A minibinder against the XisI protein

The starting design is a 72-residue helical minibinder that lies against XisI, a protein from Cyanophyceae, mainly through its second and third helices. Every structure and outcome described here comes from prediction, and none has been measured.

Target sequence: MDRLEQYRTEICTVFNQYLKDLPSKEQNETIAICDEKTDNYLLMNVGWNGYQRQHGIFFHLRIIEEKIHIEWNGTEEIVENLIEQGIPESAFIPAFRHPDFRAELAIV

Starting binder: SELEELIKELYKVFEGTPELNWVKMLVKRRLKEIKAKGYKKEGVEAMEESIKQLIKNQIAYKKKQEKSKLNQ

A model of the two together, with the target as the first chain:
């Protein structure tokens, strides 16, 4: 399995395990969207919290040039779980930060 | 310790942002590396200083970003 296919498979596997471990909620659903055509991988909420509308994407990865861009990181678990599955930390791009300021994340 | 206080401040200044979970993960992974290498004094001290500097840089970045918003 080449690196791109490894990333696609591992992302969706980790997403599915994340969904499996979530508590059941009658009024709120968490949806995983894995689109290999565009290499966009999303987790979103749809539903209600009481009378408040719950709707939004809370986690978003893109695969671009064999790197995993973290467009939005609304969980504590998923990126760490991907690294534990064997994806090197260097494969991740903190895309939520403007490119001019990403070097500040490196350890000297 | 200074490291513990810096970690507390780091999490406070990034609370509610998309960057919080990333900075948490980086700090946790670097701390795991120190524990895995045991108690060789020189290596541990160098890694701790590197983690402190990473944290200080992130706090400074975030405070500068917030100051720019207040000046709009």
């Amino acid at each position: 399995m080449d690196r791109l296919e490894q990333y696609r498979t591992e992302i969706c596997t980790v997403f599915n395990q994340y969904l499996k471990d979530l508590p059941s909620k009658e009024q709120n659903e968490t949806i995983a969207i894995c689109d290999e055509k565009t290499d966009n991988y999303l987790l979103m909420n749809v539903g209600w919290n009481g009378y408040q509308r719950q709707h939004g994407i809370f986690f978003h990865l893109r695969i671009i040039e064999e790197k995993i861009h973290i467009e939005w990181n609304g969980t504590e678990e998923i990126v760490e779980n991907l690294i534990e599955q064997g994806i090197p930390e260097s494969a991740f791009i903190p895309a939520f930060r403007h490119p001019d300021f990403r070097a500040e994340l490196a350890i000297v | 310790s200074e490291l513990e206080e810096l970690i507390k401040e780091l999490y406070k200044v990034f609370e509610g942002t998309p960057e919080l979970n990333w900075v948490k993960m980086l700090v946790k992974r670097r701390l795991k590396e120190i524990k895995a290498k045991g108690y060789k004094k020189e290596g541990v001290e160098a890694m701790e200083e590197s983690i402190k500097q990473l944290i200080k840089n992130q706090i400074a970045y975030k405070k500068k970003q917030e100051k720019s918003k207040l000046n709009q």

On helix 2, binder Trp22 sits among the target's Ile70, Val79, Phe92, Phe96 and Leu105, while nearby basic side chains pair with target Glu76, Glu80 and Glu89. Helix 3 covers the target's C-terminal stretch. Throughout, residues cited with numbers of 70 or above are the target's, and the rest are the binder's.

1. Pro18Tyr + Asn21Leu. Loop residue Pro18 rests on target Trp72 and Phe96, and Asn21, on helix 2, hydrogen-bonds to the backbone of Asn73 and Thr75. The mutant scores about level with the start, which remains the incumbent. Tyr18 adds a bond to the Phe96 backbone, while Leu21 lies against Gly74, Thr75 and Glu76 without hydrogen bonds. Gain and loss may cancel.

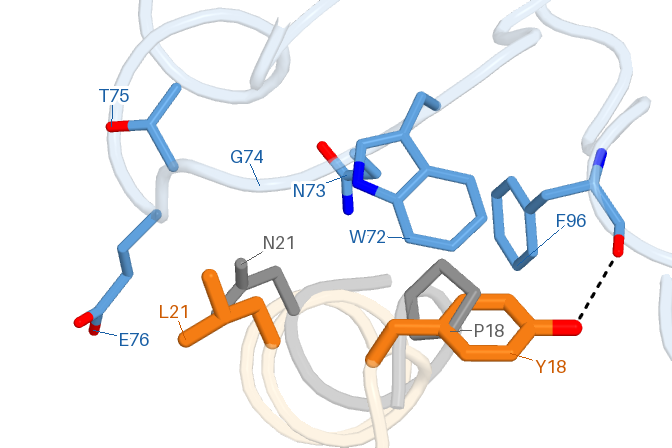
Pro18Tyr + Asn21Leu near target Trp72, Asn73, Thr75 and Phe96, with old side chains gray, new ones orange and target residues blue. Each close-up shows one of several predicted models, with close polar atoms joined by dashes; the discussion ignores those that don't recur across predictions.

2. Pro18Gln + Arg29Gln. Pro18 touches the same two aromatic rings, and Arg29, on helix 2, meets target Ile83 and pairs with Glu89. This mutant scores far above the start and becomes the incumbent. Gln18 keeps both ring contacts and bonds to the Asn73 backbone, Gln29 retains only Ile83, and binder Lys28 now pairs with Glu80. The new backbone bond plausibly anchors the loop, though neither edit is isolated.

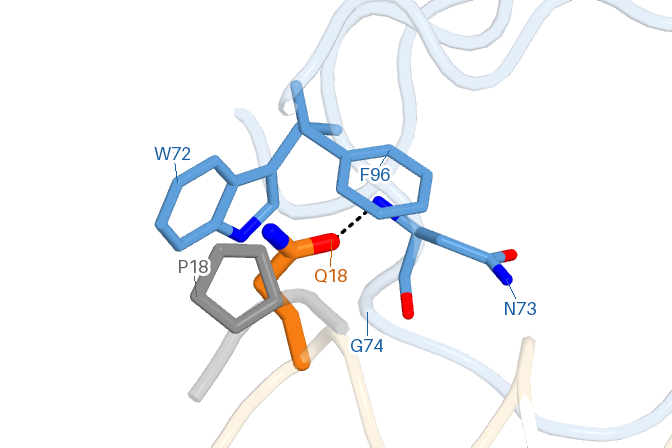
Pro18Gln beside target Trp72, Asn73 and Phe96.

3. Leu54Tyr + Tyr61Phe. On helix 3, Leu54 touches target Val108, and Tyr61 lies against Arg97, Phe101 and Leu105. The pair scores below the incumbent. Tyr54 reaches Leu105 through Ala106 to Ile107, adding a backbone bond, and Phe61 trades Leu105 for Glu104. Binder Gln58 loses its bond to Arg97, so the larger ring may displace the helix.

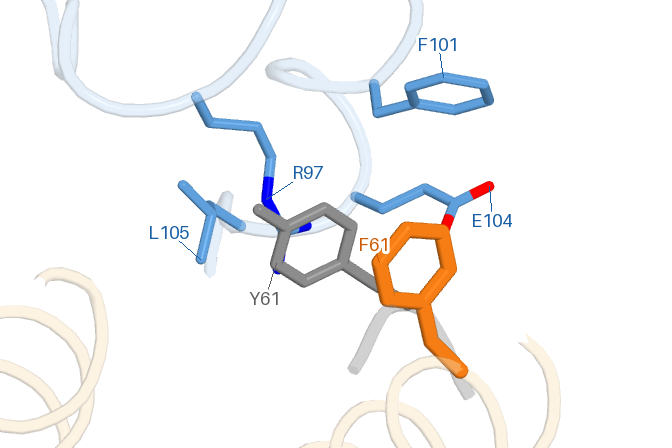
Tyr61Phe with target Arg97, Phe101, Glu104 and Leu105.

4. Glu19Asn + Leu54Tyr. Glu19, early in helix 2, touches target Phe96 and forms a salt bridge with Arg97, while Leu54 meets Val108. The result is far below the incumbent. Tyr54 sits as in mutant 3, Gln58 again releases Arg97, and Asn19 offers that arginine only a neutral hydrogen bond. The steeper fall suggests that the charge pair matters.

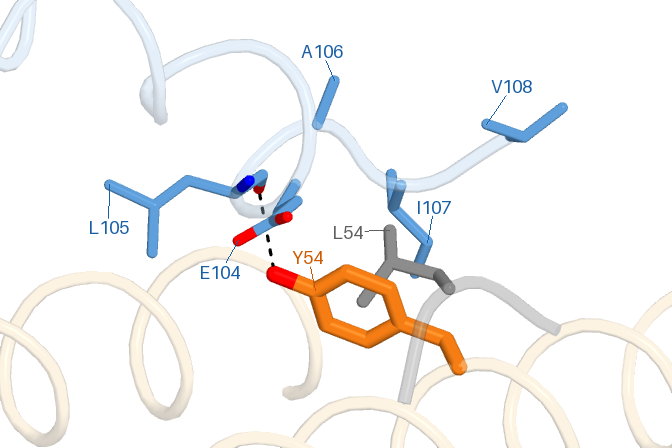
Leu54Tyr along target Glu104 through Val108.

5. Met25Asn + Lys32Gln. On helix 2, Met25 lies across target Glu80, Ile83 and Glu89, while Lys32 grazes Glu84. The mutant scores far below the incumbent. It cannot be placed reliably, so its contacts are unknown, but a short polar asparagine probably covers Ile83 poorly.

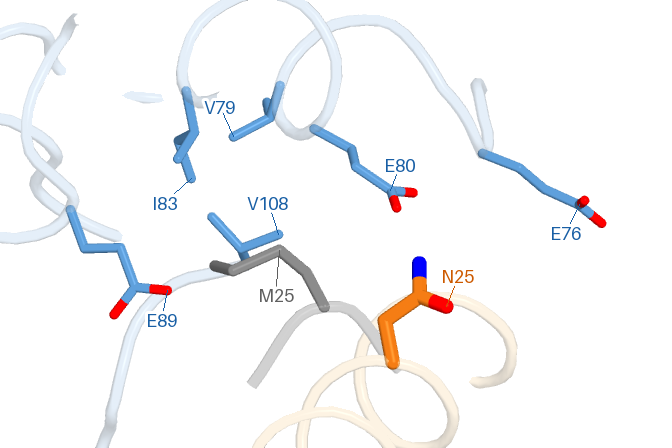
Met25Asn near target Val79, Glu80, Ile83 and Glu89.

6. Phe14His + Lys28Ala. Phe14, on helix 1, just reaches target Arg97, and Lys28, on helix 2, bridges Glu76 and Glu80. Together the edits score far below the incumbent. His14 stays marginal, and Ala28 only brushes Glu80. Removing a positive charge from this acidic patch is a likely cause, although histidine could also disturb the binder's own packing.

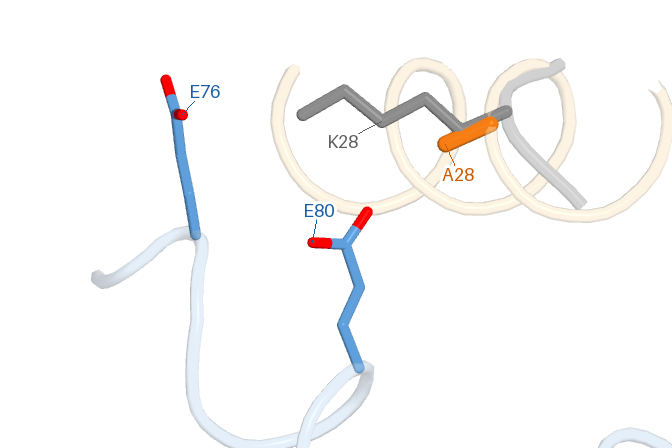
Lys28Ala opposite target Glu76 and Glu80.

7. Ile51Thr + Leu54Ile + Asn57Gln. Along helix 3, Ile51 has no lasting target contact, Leu54 touches Val108 and Asn57 grazes Leu105. The score falls far below the incumbent's. Gln57 reaches Glu104, but neither Thr51 nor Ile54 engages the target. Two newly placed beta-branched side chains, one polar, may pack poorly in this helix.

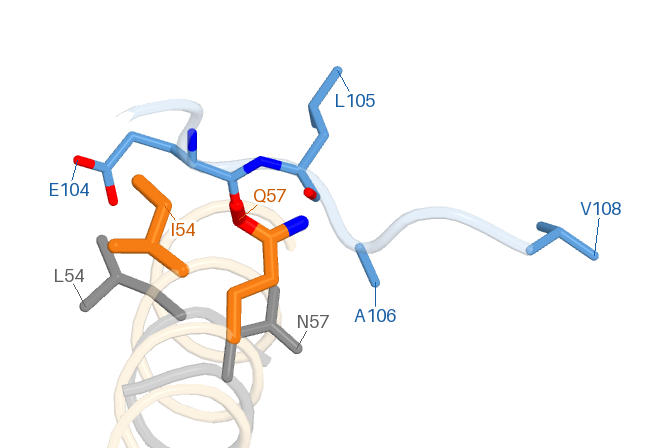
Leu54Ile + Asn57Gln near target Glu104, Leu105 and Val108.

8. Met47Leu + Gln53Phe + Lys64Val. Of these helix 3 residues, only Lys64 steadily touches the target, at Phe101. The mutant scores above the incumbent and replaces it. Leu47 reaches Ile107, Phe53 skims Glu104 and Val64 keeps Phe101, while binder Phe14 gains Leu105. Added nonpolar contact may explain the rise, but the credit cannot be divided among the edits.

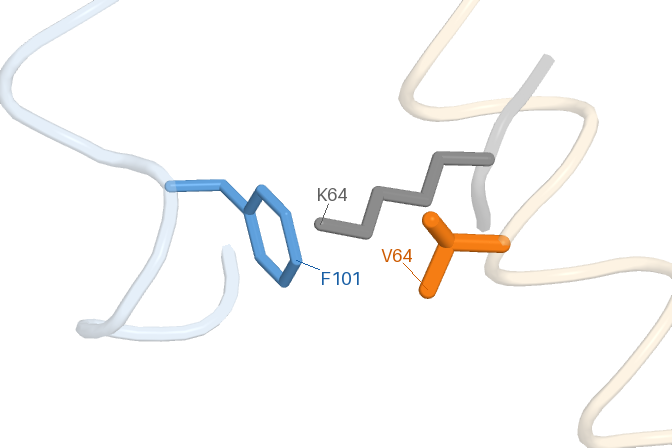
Lys64Val beside target Phe101, with the old binder laid onto the new pose.

9. Lys28Ser + Ser50Asp + Tyr61Phe. Lys28 pairs with target Glu80, while on helix 3 the hydroxyls of Ser50 and Tyr61 bond to the backbone of Val108 and His98, respectively. This combination scores far below the incumbent, and no dependable pose emerges. All three polar links are probably lost, and aspartate may be repelled by the target's terminal carboxylate.

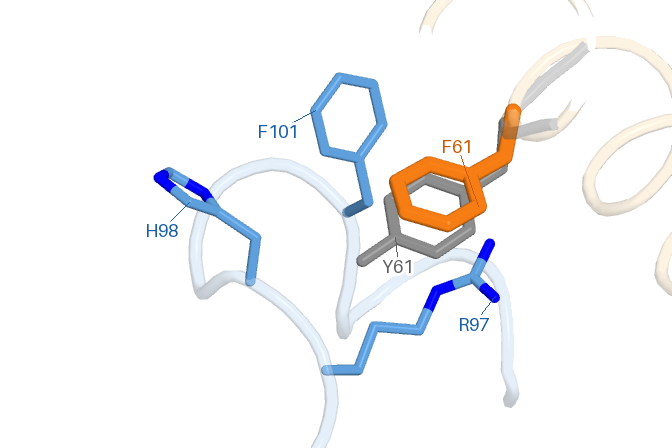
Tyr61Phe near target Arg97, His98 and Phe101, with the mutant laid onto the earlier pose.

10. Val27Thr + Gln29Phe. Both helix 2 residues make only glancing contact, Val27 with target Ile107 and Gln29 with Glu80, Ile83 and Glu89. The score is essentially unchanged, and the incumbent stays. Thr27 remains peripheral, while Phe29 settles on Glu80 and Ile83. Any benefit may be offset as binder Glu33 approaches the like-charged Glu89.

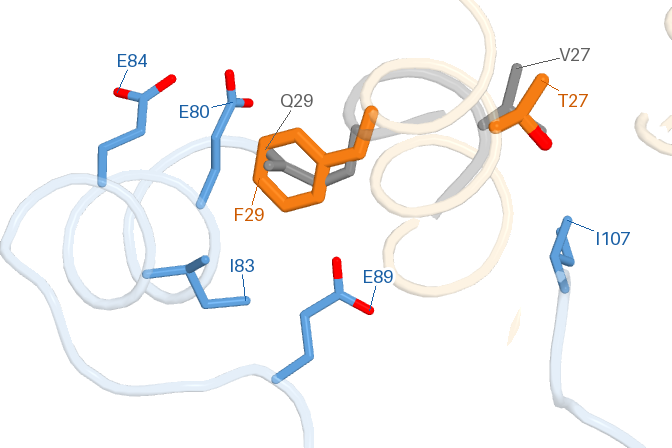
Val27Thr + Gln29Phe with target Glu80, Ile83, Glu89 and Ile107.

11. Phe14Pro + Gln18Asn + Lys32Glu. Phe14 touches target Leu105, Gln18 bonds to the Asn73 backbone, and Lys32 pairs with Glu84. The mutant scores far below the incumbent, with its placement uncertain. Each edit could contribute, since proline disrupts helices, asparagine shortens the reach, and glutamate turns attraction into repulsion.

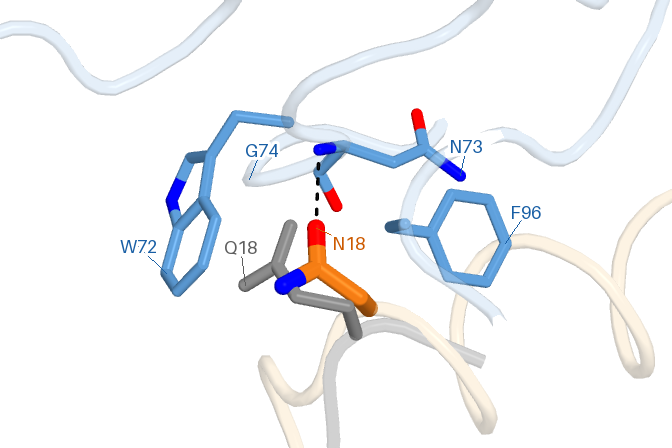
Gln18Asn beside target Trp72, Asn73 and Phe96.

12. Leu26Met + Arg30Gln. On helix 2, Leu26 touches target Glu89 and Ile107, and Arg30 links the two through a salt bridge and a backbone bond. These edits score far below the incumbent and leave no trustworthy pose. Glutamine, shorter and neutral, probably cannot make that double link.

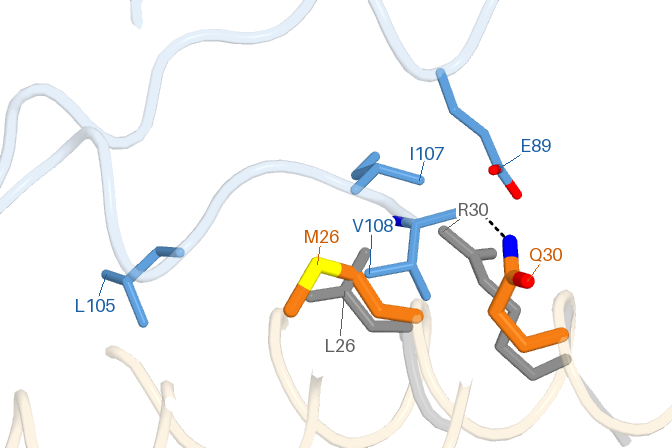
Leu26Met + Arg30Gln near target Glu89, Ile107 and Val108.

13. Gln18Tyr + Glu19Leu + Asn21Gln. Gln18 and Asn21 bond to the target backbone around Asn73, and Glu19 pairs with Arg97. The score lands far below the incumbent's, and the binding geometry is unresolved. Tyr18 is tolerated in mutant 1, which points tentatively to the lost charge at 19 or the longer amide at 21.

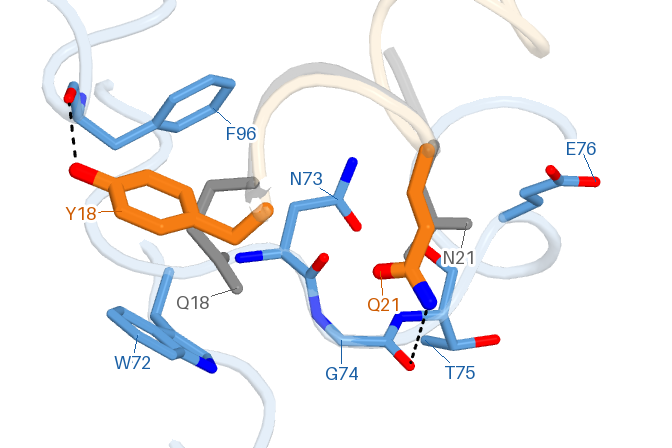
Gln18Tyr + Asn21Gln with target Trp72 through Glu76 and Phe96.

14. Gln18Thr + Asn21Glu. Both original residues bond to the backbone of target Asn73, and Asn21 also to that of Thr75. The pair scores far below the incumbent. Thr18 touches only Trp72, Glu21 sits against Glu76, and binder Lys24 loses its bridge to that glutamate. Missing backbone bonds and charge repulsion probably compound each other.

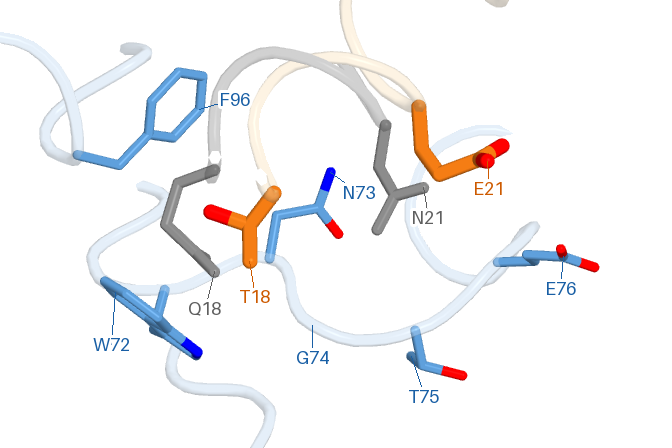
Gln18Thr + Asn21Glu near target Trp72, Asn73, Thr75 and Glu76.

15. Glu19Asp + Arg30Leu + Ser50Val. Glu19 pairs with target Arg97 and Arg30 with Glu89, while Arg30 and Ser50 hold the backbone of Ile107 and Val108. This mutant scores far below the incumbent. Asp19 preserves its salt bridge, but Leu30 and Val50 lose steady contact, so releasing Glu89 and the target's tail seems the likelier cause.

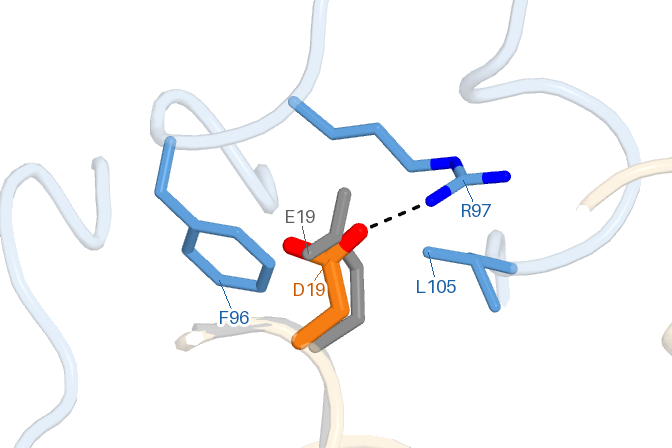
Glu19Asp beside target Phe96, Arg97 and Leu105.

16. Phe14Leu + Gln29Met. Phe14 rests on target Leu105, and Gln29 skims Glu80, Ile83 and Glu89. Scoring above the incumbent, the mutant takes its place. Leu14 leaves the interface, Met29 lies on Ile83, and binder Trp22 and Met25 gain Val79. Better nonpolar cover may help, but mutant 10 gains similar contacts without rising, so they are an incomplete explanation.

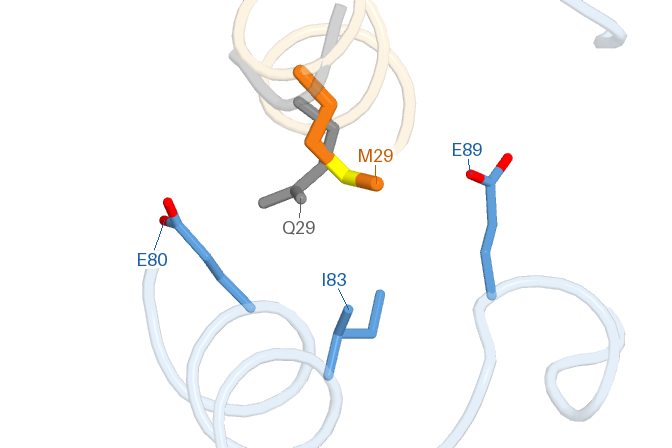
Gln29Met with target Glu80, Ile83 and Glu89.

17. Thr17Ser + Gln65Ile. Neither Thr17, in the loop, nor Gln65, on helix 3, has a persistent target contact. The mutant scores on a par with the incumbent and is not kept. The new residues also stay clear of the target, which probably explains the tolerance.

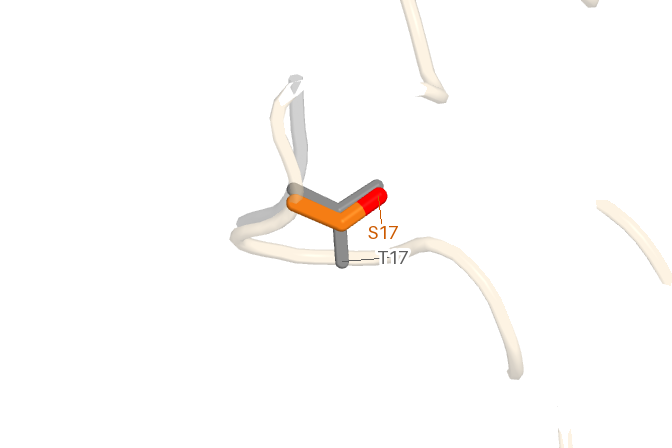
Thr17Ser, with no target residue near enough to draw.

18. Met25Ile + Leu26Val + Arg30Glu. Met25 covers target Val79, Glu80 and Ile83, while Leu26 and Arg30 both engage Glu89 and Ile107. The trio scores far below the incumbent, without a reliable pose. Glu30 would be expected to repel Glu89, and the two beta-branched residues may weaken helix 2.

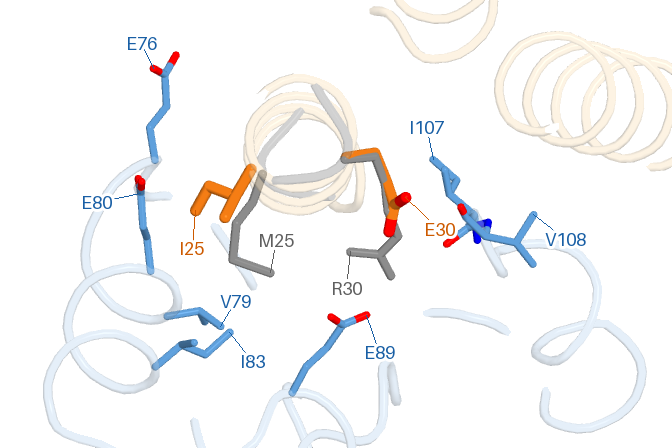
Met25Ile + Arg30Glu near target Val79, Ile83, Glu89 and Ile107, with the mutant laid onto the earlier pose.

The best design overall is mutant 16, which differs from the start by Phe14Leu + Pro18Gln + Arg29Met + Met47Leu + Gln53Phe + Lys64Val. It scores far above the start, and its interface is predicted with confidence.

Final binder: SELEELIKELYKVLEGTQELNWVKMLVKMRLKEIKAKGYKKEGVEALEESIKFLIKNQIAYKKVQEKSKLNQ

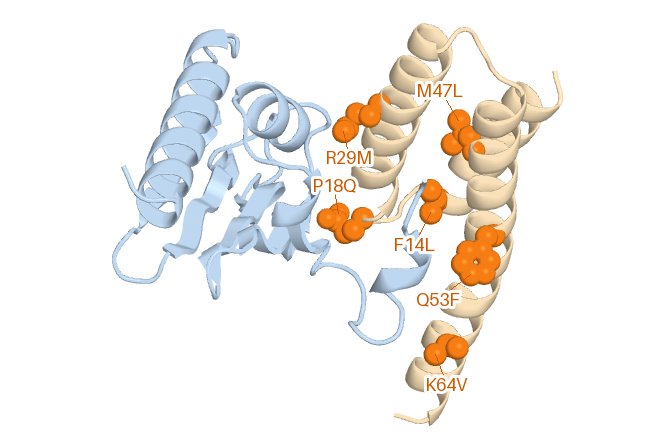
The final complex, with the target pale blue, the binder pale orange and side chains that differ from the start as orange spheres.

The predictions favor a nonpolar center ringed by specific polar links, though every mutant combines edits and single-position preferences are inferred. Binder Trp22, never edited, occupies the patch formed by target Ile70, Val79, Phe92, Pro94 and Phe96. Methionines at 25 and 29 cover Ile83, and leucines at 26 and 54 meet Ile107. Exposed target backbone suits hydrogen-bonding side chains of matching reach: Gln18 and Asn21 at the Asn73 to Thr75 stretch, Arg30 and Ser50 at the tail, and Tyr61 at His98. The favored charges are complementary, with an acid at 19 for Arg97, lysines at 24 and 28 for Glu76 and Glu80, and arginine at 30 for Glu89.

The predictions disfavor acids facing the target's glutamates, removal of these polar links, a short polar residue at 25, and tyrosine or isoleucine at 54. Binder positions 17 and 65, away from the target, appear to leave room for change.